Engineer: The surface this nanobody covers is a patch of helices, with adjoining strands and loops, on an HNH nuclease domain-containing protein from Bacillales.

The target is: MTKTLQKRYKGCKAKLYKIQDMVFVPIHAQRHKTNLCFSQDICNYTADGRTKIHDNLKAINKNVLSSVMKRFIPYRTIEYNDNRISRFIAQYGKCAVTGIELGKSDWHCHHKKPYHLSRDDSYSNLIVLHESVHRLLHLKDAGKIKILVDVLQLNNKQIGKVNELRKQCNNYTI

The starting binder is: EVQLVESGGGVVQPGGSLRLSCVASRIDFSKRSFAWYRQTPGNQRDWLATISRTGTSLYADSVKGRFTVSRDNAKNTVYLQMNSLRPEDTALYYCRDLNLPYWGQGTLVTVSS

Modelled complex:
Amino acid sequence: MTKTLQKRYKGCKAKLYKIQDMVFVPIHAQRHKTNLCFSQDICNYTADGRTKIHDNLKAINKNVLSSVMKRFIPYRTIEYNDNRISRFIAQYGKCAVTGIELGKSDWHCHHKKPYHLSRDDSYSNLIVLHESVHRLLHLKDAGKIKILVDVLQLNNKQIGKVNELRKQCNNYTI
Amino acid sequence: EVQLVESGGGVVQPGGSLRLSCVASRIDFSKRSFAWYRQTPGNQRDWLATISRTGTSLYADSVKGRFTVSRDNAKNTVYLQMNSLRPEDTALYYCRDLNLPYWGQGTLVTVSS
């Protein structure tokens, strides 16, 4: 099994993975030999990056965060698994569209551009969404869409965010 | 914190019916939307039905026509009427407030001959 903590990077650290007794362990980190595995919005190089990591971790329920960090999705790449954790933390453990606080299993790490087309597991192509929002991205039936928009109590700004995501996965706007 | 307690599960023969109940407390029930899910061993929870604050409902294709979700605001209770049950409906059934990250213990439904 790959080592989860290798060594100090000279500029970007695997130590992004150990803050406040929480250990962010890159799964299969043996394939990452240097500072190439840093999270895009979480970086130890700057005071802003260090503060953002620290502040985001304080805002998240520790039991949920621990569950997210321990979960490895075996049919997904190492990059996907690492970026899934980073995205969850960057979003304060909340849905990117609704701001609903997320639990252990009621959300998806969604590819903005579909994986089949892009093969893109990069941080910028991933977004964490509540399961009902994720379902709304893929619904095509106008009646079902209307009901789910009402159930989620989406405002116009949130509908705009949903429509951006729907367009990226080749679905019409609602 | 919010409490959601599911009940009404049991053992039933194929073709039978069960009515599940979900009693909510410590929540402004009339202003909340609820959903039913089920989980089979080794699988993630599957969404089944959603009911809005006003009683409008949405169903997964797998249960449409067989299951009916309803609510009684006076009793702070959501119901799932399950008809024409099949062995593949055997699962642990959960209700939840759609906007909160809480799961109860669920209620077990077993459909077997």

Analyst: Every structure and binding outcome here is computed rather than measured. Each variant is compared with the parent, the best design so far.

Engineer: In the binder's CDR3, R96 forms a salt bridge with target D106, N99 grazes target I100, V151 and L152, and P101 rests on target E101. Would R96M/N99Y/P101I hurt the binder's grip?

Analyst: Yes, predicted binding is far weaker, with no reliable pose. Losing the salt bridge may contribute, but the mutations can't be separated.

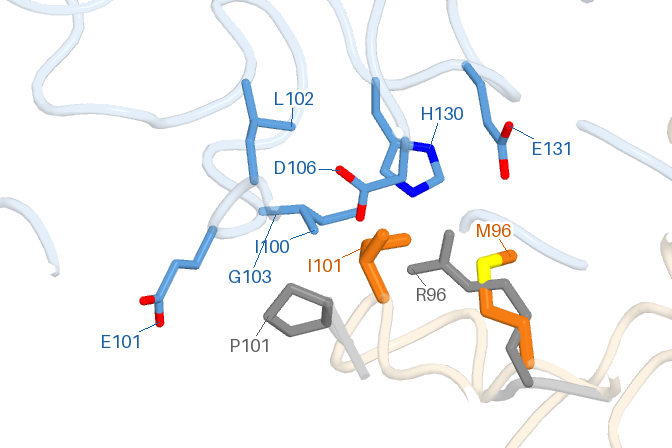
P101I and R96M are overlaid on the parent's pose near target E101 and D106, with old side chains gray, new ones orange and target residues blue. Each close-up shows one of several predicted models, with close polar atoms joined by dashes; the discussion ignores those that don't recur across predictions.

Engineer: N99L alone replaces that loosely touching asparagine. Is it a stronger binder?

Analyst: Yes, it is predicted stronger and becomes the parent. Leucine packs against target I100, L152 and Q153, probably suiting this largely nonpolar spot. Binder L58 also gains contact with target L148.

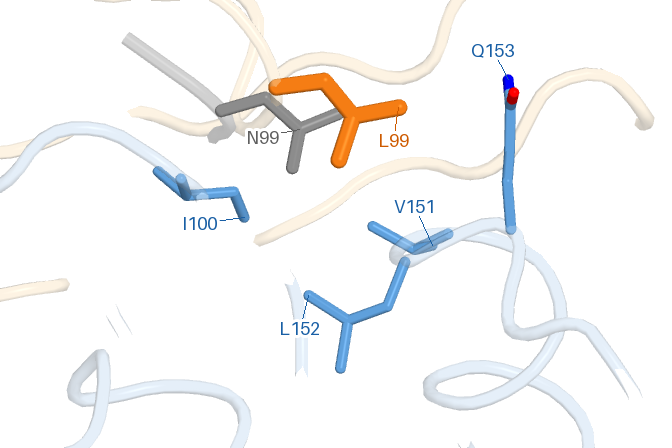
N99L is shown with target I100, V151, L152 and Q153.

Engineer: In CDR2, T56 lies against target I147. Does T56D compromise binding?

Analyst: No, it's a predicted improvement and is carried forward. Aspartate lies against the same isoleucine, so the contacts don't explain the gain.

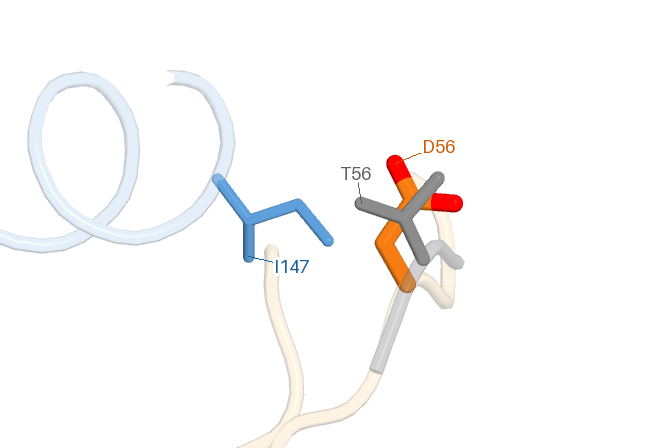
T56D is shown beside target I147.

Engineer: Binder T54 has no steady contact, S57 skims target I147, R96 pairs with target D106, and L98 leans on target V151. Would T54K/S57T/R96Y/L98H hurt the grip?

Analyst: No, the modelled grip improves, making this the parent. Y96 packs against and hydrogen-bonds to target H130, and H98 contacts target V151 and L152, while K54 and T57 remain peripheral. Framework Q39 and R45 gain hydrogen bonds to target S105, and Q44 to the backbone of target W107. The binder may sit more snugly, though no single mutation can take credit from this variant.

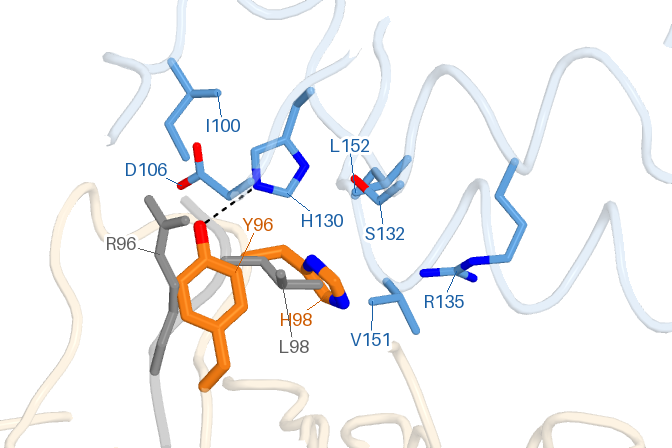
R96Y and L98H are shown with target D106, H130, V151 and L152.

Engineer: Y96R swaps the tyrosine on target H130 back to arginine. Is that a stronger binder?

Analyst: No, it's predicted weaker. The salt bridge to target D106 returns and binder H98 hydrogen-bonds to target S132, but the new framework bonds disappear. Tyrosine's ring and hydroxyl seem to suit H130 while letting the framework engage.

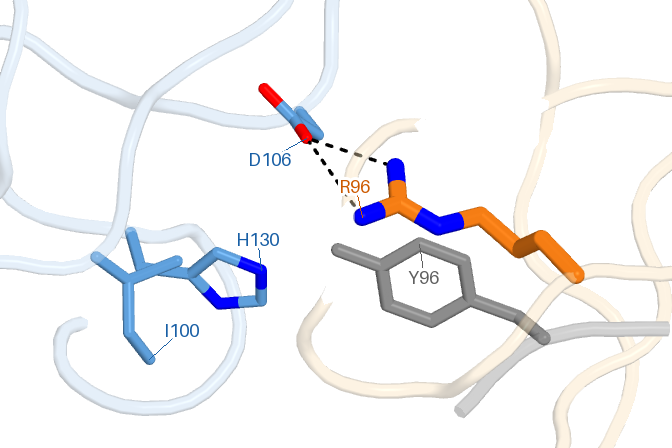
Y96R is shown with target D106 and H130.

Engineer: Binder L99 now rests on target Q153. Does L99N compromise binding?

Analyst: No, its computed binding matches the parent, which stays. Asparagine hydrogen-bonds to Q153 instead. Leucine no longer packs against target I100 in this parent, which may explain its faded advantage.

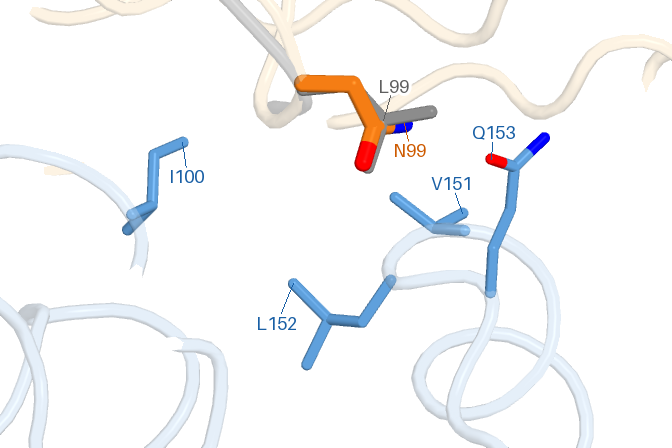
L99N is shown with target I100, V151, L152 and Q153.

Engineer: Y102 in CDR3 has no lasting target contact. Would Y102A loosen the grip?

Analyst: No, binding is expected to hold steady, and the parent stays. Alanine makes no contact either, so the ring looks dispensable. Binder H98 gains a hydrogen bond to target S132, and P101 meets target I100, without evident benefit.

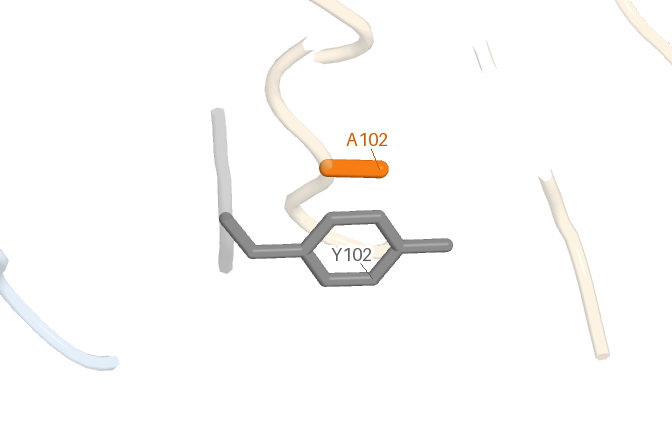
Y102A is shown with no target residue close enough to draw.

Engineer: Binder K31 brushes target Q153, S52 target D150 and V151, and L100 target I100, while Y96 holds target H130. Is K31R/S52T/Y96R/L100S a stronger binder?

Analyst: No, it's predicted far weaker. R96 forms salt bridges with target D106 and E131, R31 makes a backbone hydrogen bond with target Q153, and T52 and S100 touch only lightly. Framework Q39 and Q44 lose their hold on target S105 and W107. Y96R probably contributes, given its effect alone.

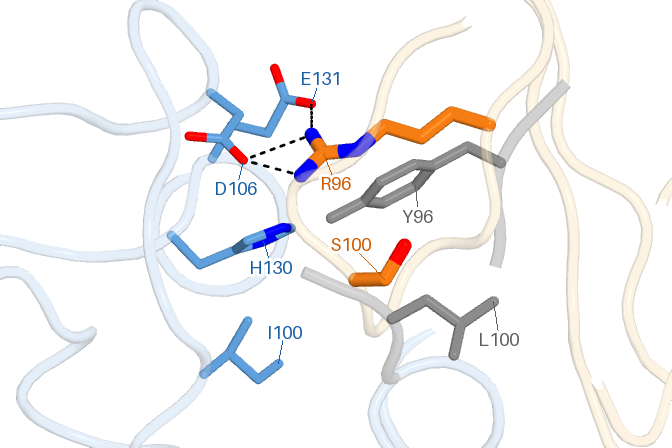
Y96R and L100S are shown with target I100, D106, H130 and E131.

Engineer: In CDR3, L99 sits against target Q153, L100 skims target I100, and Y102 lacks a steady partner. Does L99N/L100S/Y102A compromise binding?

Analyst: No, it's a computed improvement and becomes the parent. N99 hydrogen-bonds to the backbone of target V151, while S100 and A102 make no steady contact. Binder R53 gains a bond to target D150's backbone and P101 settles against target I100, though H98 leaves target L152. L99N and Y102A each change little alone, so L100S or the combination may help the loop settle.

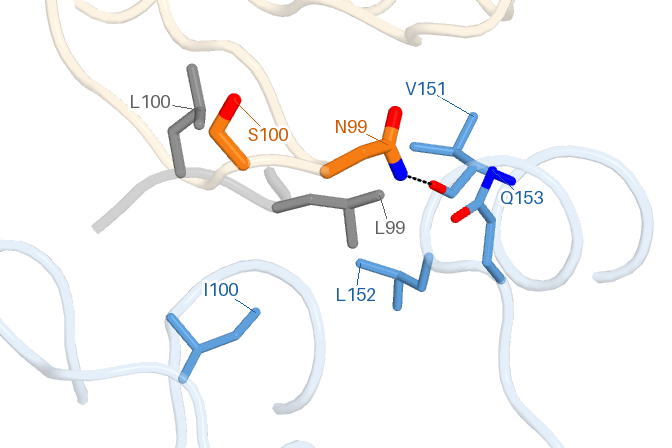
L99N and L100S are shown with target I100, V151, L152 and Q153.

Engineer: Binder R53 forms a salt bridge with target D150, L58 lies across target K144, I147 and L148, and Y96 engages target H130. Would R53S/L58F/Y96I hurt the grip?

Analyst: Yes, predicted binding falls sharply, and no dependable pose emerges. Serine lacks the charge, isoleucine lacks the hydroxyl, and phenylalanine may crowd the helix. Any of these could matter.

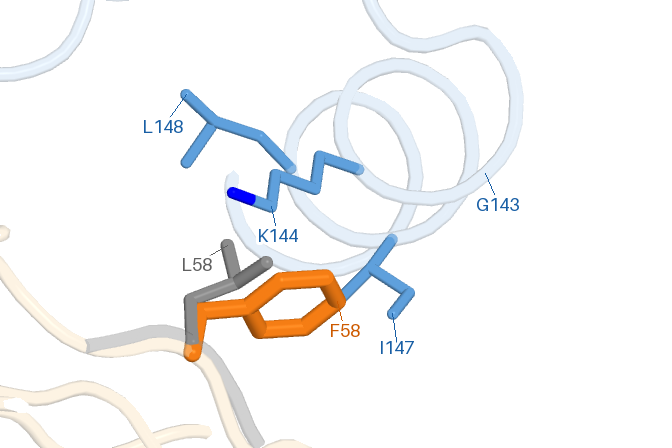
L58F is overlaid on the parent's pose near target K144, I147 and L148.

Engineer: Binder K31 and K54 just reach target Q153 and D150, respectively, and Y96 bonds to target H130. Is K31H/K54H/Y96Q a stronger binder?

Analyst: No, it's modelled as weaker. The histidines remain marginal, and Q96 only grazes target D106 and H130. Binder R53 and N99 also lose their bonds to the target backbone. The missing tyrosine is the likeliest cause, though it isn't isolated here.

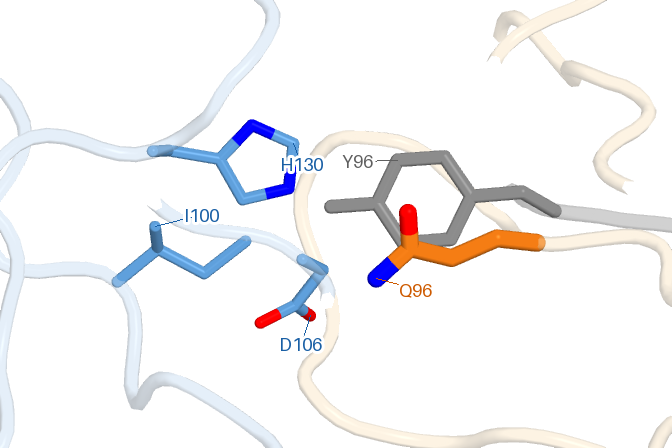
Y96Q is shown with target I100, D106 and H130.

Engineer: S33 in CDR1 rests on target V151, S52 brushes target D150 and V151, N99 bonds to that valine's backbone, and P101 contacts target I100. Does S33Y/S52T/N99T/P101A compromise binding?

Analyst: Yes, it compromises predicted binding. Y33 adds packing and hydrogen bonds with target D150 and Q153, but binder R53 loses its bonds to D150. T99 disengages, and T52 and A101 touch only faintly. The bulky tyrosine may displace R53, though the CDR3 losses could also be responsible.

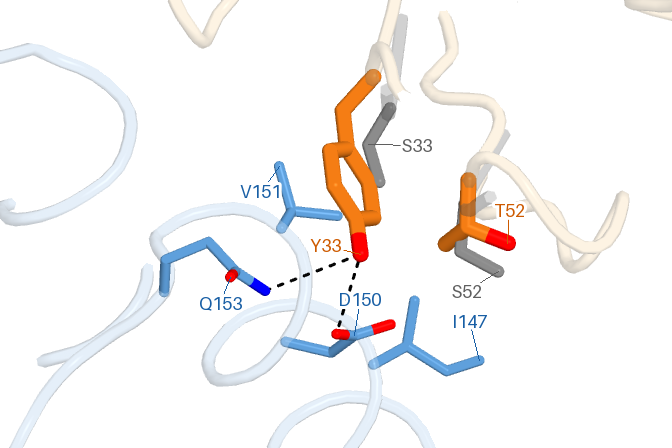
S33Y and S52T are shown with target I147, D150, V151 and Q153.

Engineer: Binder T50 contacts target V151, L58 the target helix around I147, Y96 target H130, and P101 target I100. Would T50M/L58R/Y96L/P101I hurt the grip?

Analyst: Yes, binding is expected to be much weaker. With no trustworthy pose, the cause is uncertain. Arginine near target K144 could be repelled, and leucine cannot keep tyrosine's hydrogen bond.

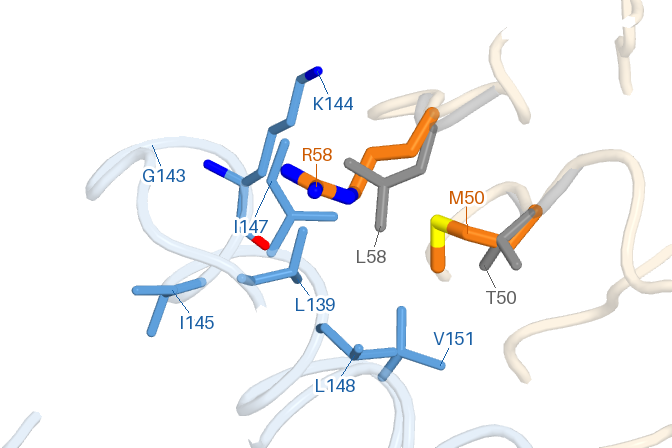
T50M and L58R are overlaid on the parent's pose near target K144, I147, L148 and V151.

Engineer: K31 in CDR1 hardly reaches target Q153. Is K31T a stronger binder?

Analyst: No, it's predicted to bind about as well, so the parent stays. Threonine touches Q153 just as lightly, suggesting this position contributes little.

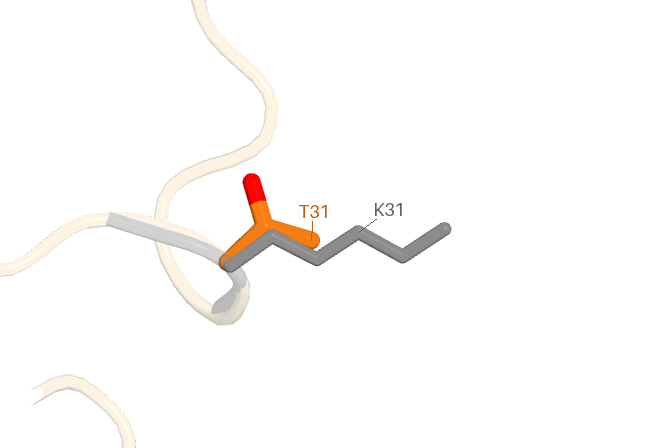
K31T is shown with no target residue near enough to draw.

Engineer: T50 in CDR2 sits against target V151. Does T50W compromise binding?

Analyst: Yes, computed binding is far worse, with no convincing pose. Tryptophan is probably too large for the space against the helix.

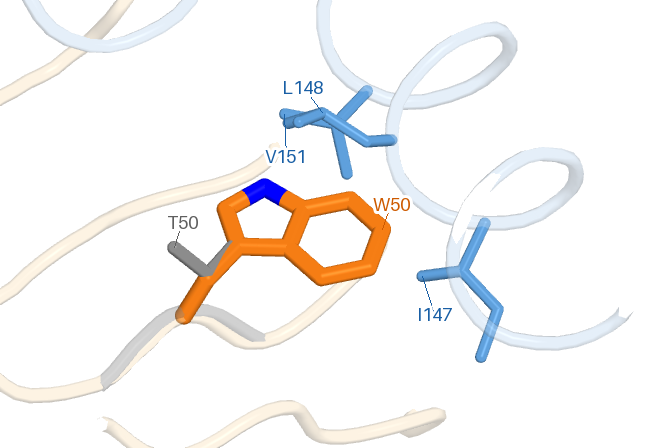
T50W is overlaid on the parent's pose near target I147, L148 and V151.

Engineer: Which design is best overall?

Analyst: The one carrying T54K/T56D/S57T/R96Y/L98H/L100S/Y102A, with binder position 99 back to asparagine. It is predicted to bind far better than the start, with a confidently modelled interface.

Its sequence is: EVQLVESGGGVVQPGGSLRLSCVASRIDFSKRSFAWYRQTPGNQRDWLATISRKGDTLYADSVKGRFTVSRDNAKNTVYLQMNSLRPEDTALYYCYDHNSPAWGQGTLVTVSS

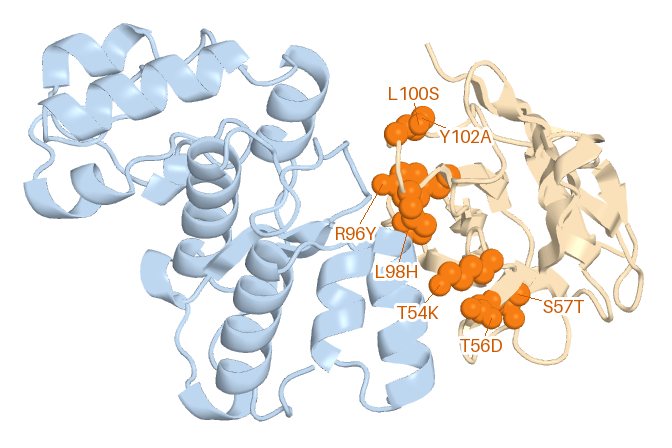
The whole final complex shows the target in pale blue and the binder in pale orange, with side chains that differ from the start as orange spheres.

Engineer: What does this target want from a binder?

Analyst: The predictions favor tyrosine at binder position 96 against target H130, accompanied by hydrogen bonds from framework Q39, Q44 and R45 to target S105 and W107. The framework aromatics Y37, W47 and W103 cover target E131, R135 and D106, respectively.

Along the target's K144 to L152 helix, they favor small binder residues at 33 and 50, arginine at 53 facing target D150, aspartate at 56 and leucine at 58. In CDR3, H98 and N99 meet target V151 and P101 meets target I100, with small residues at binder 100 and 102. Single mutations support the choices at 50, 56 and 96, while the rest are less certain and 99 depends on its surroundings.

The predictions disfavor great bulk at binder position 50, combinations that disturb R53 or L58, and giving up Y96, even for a salt bridge.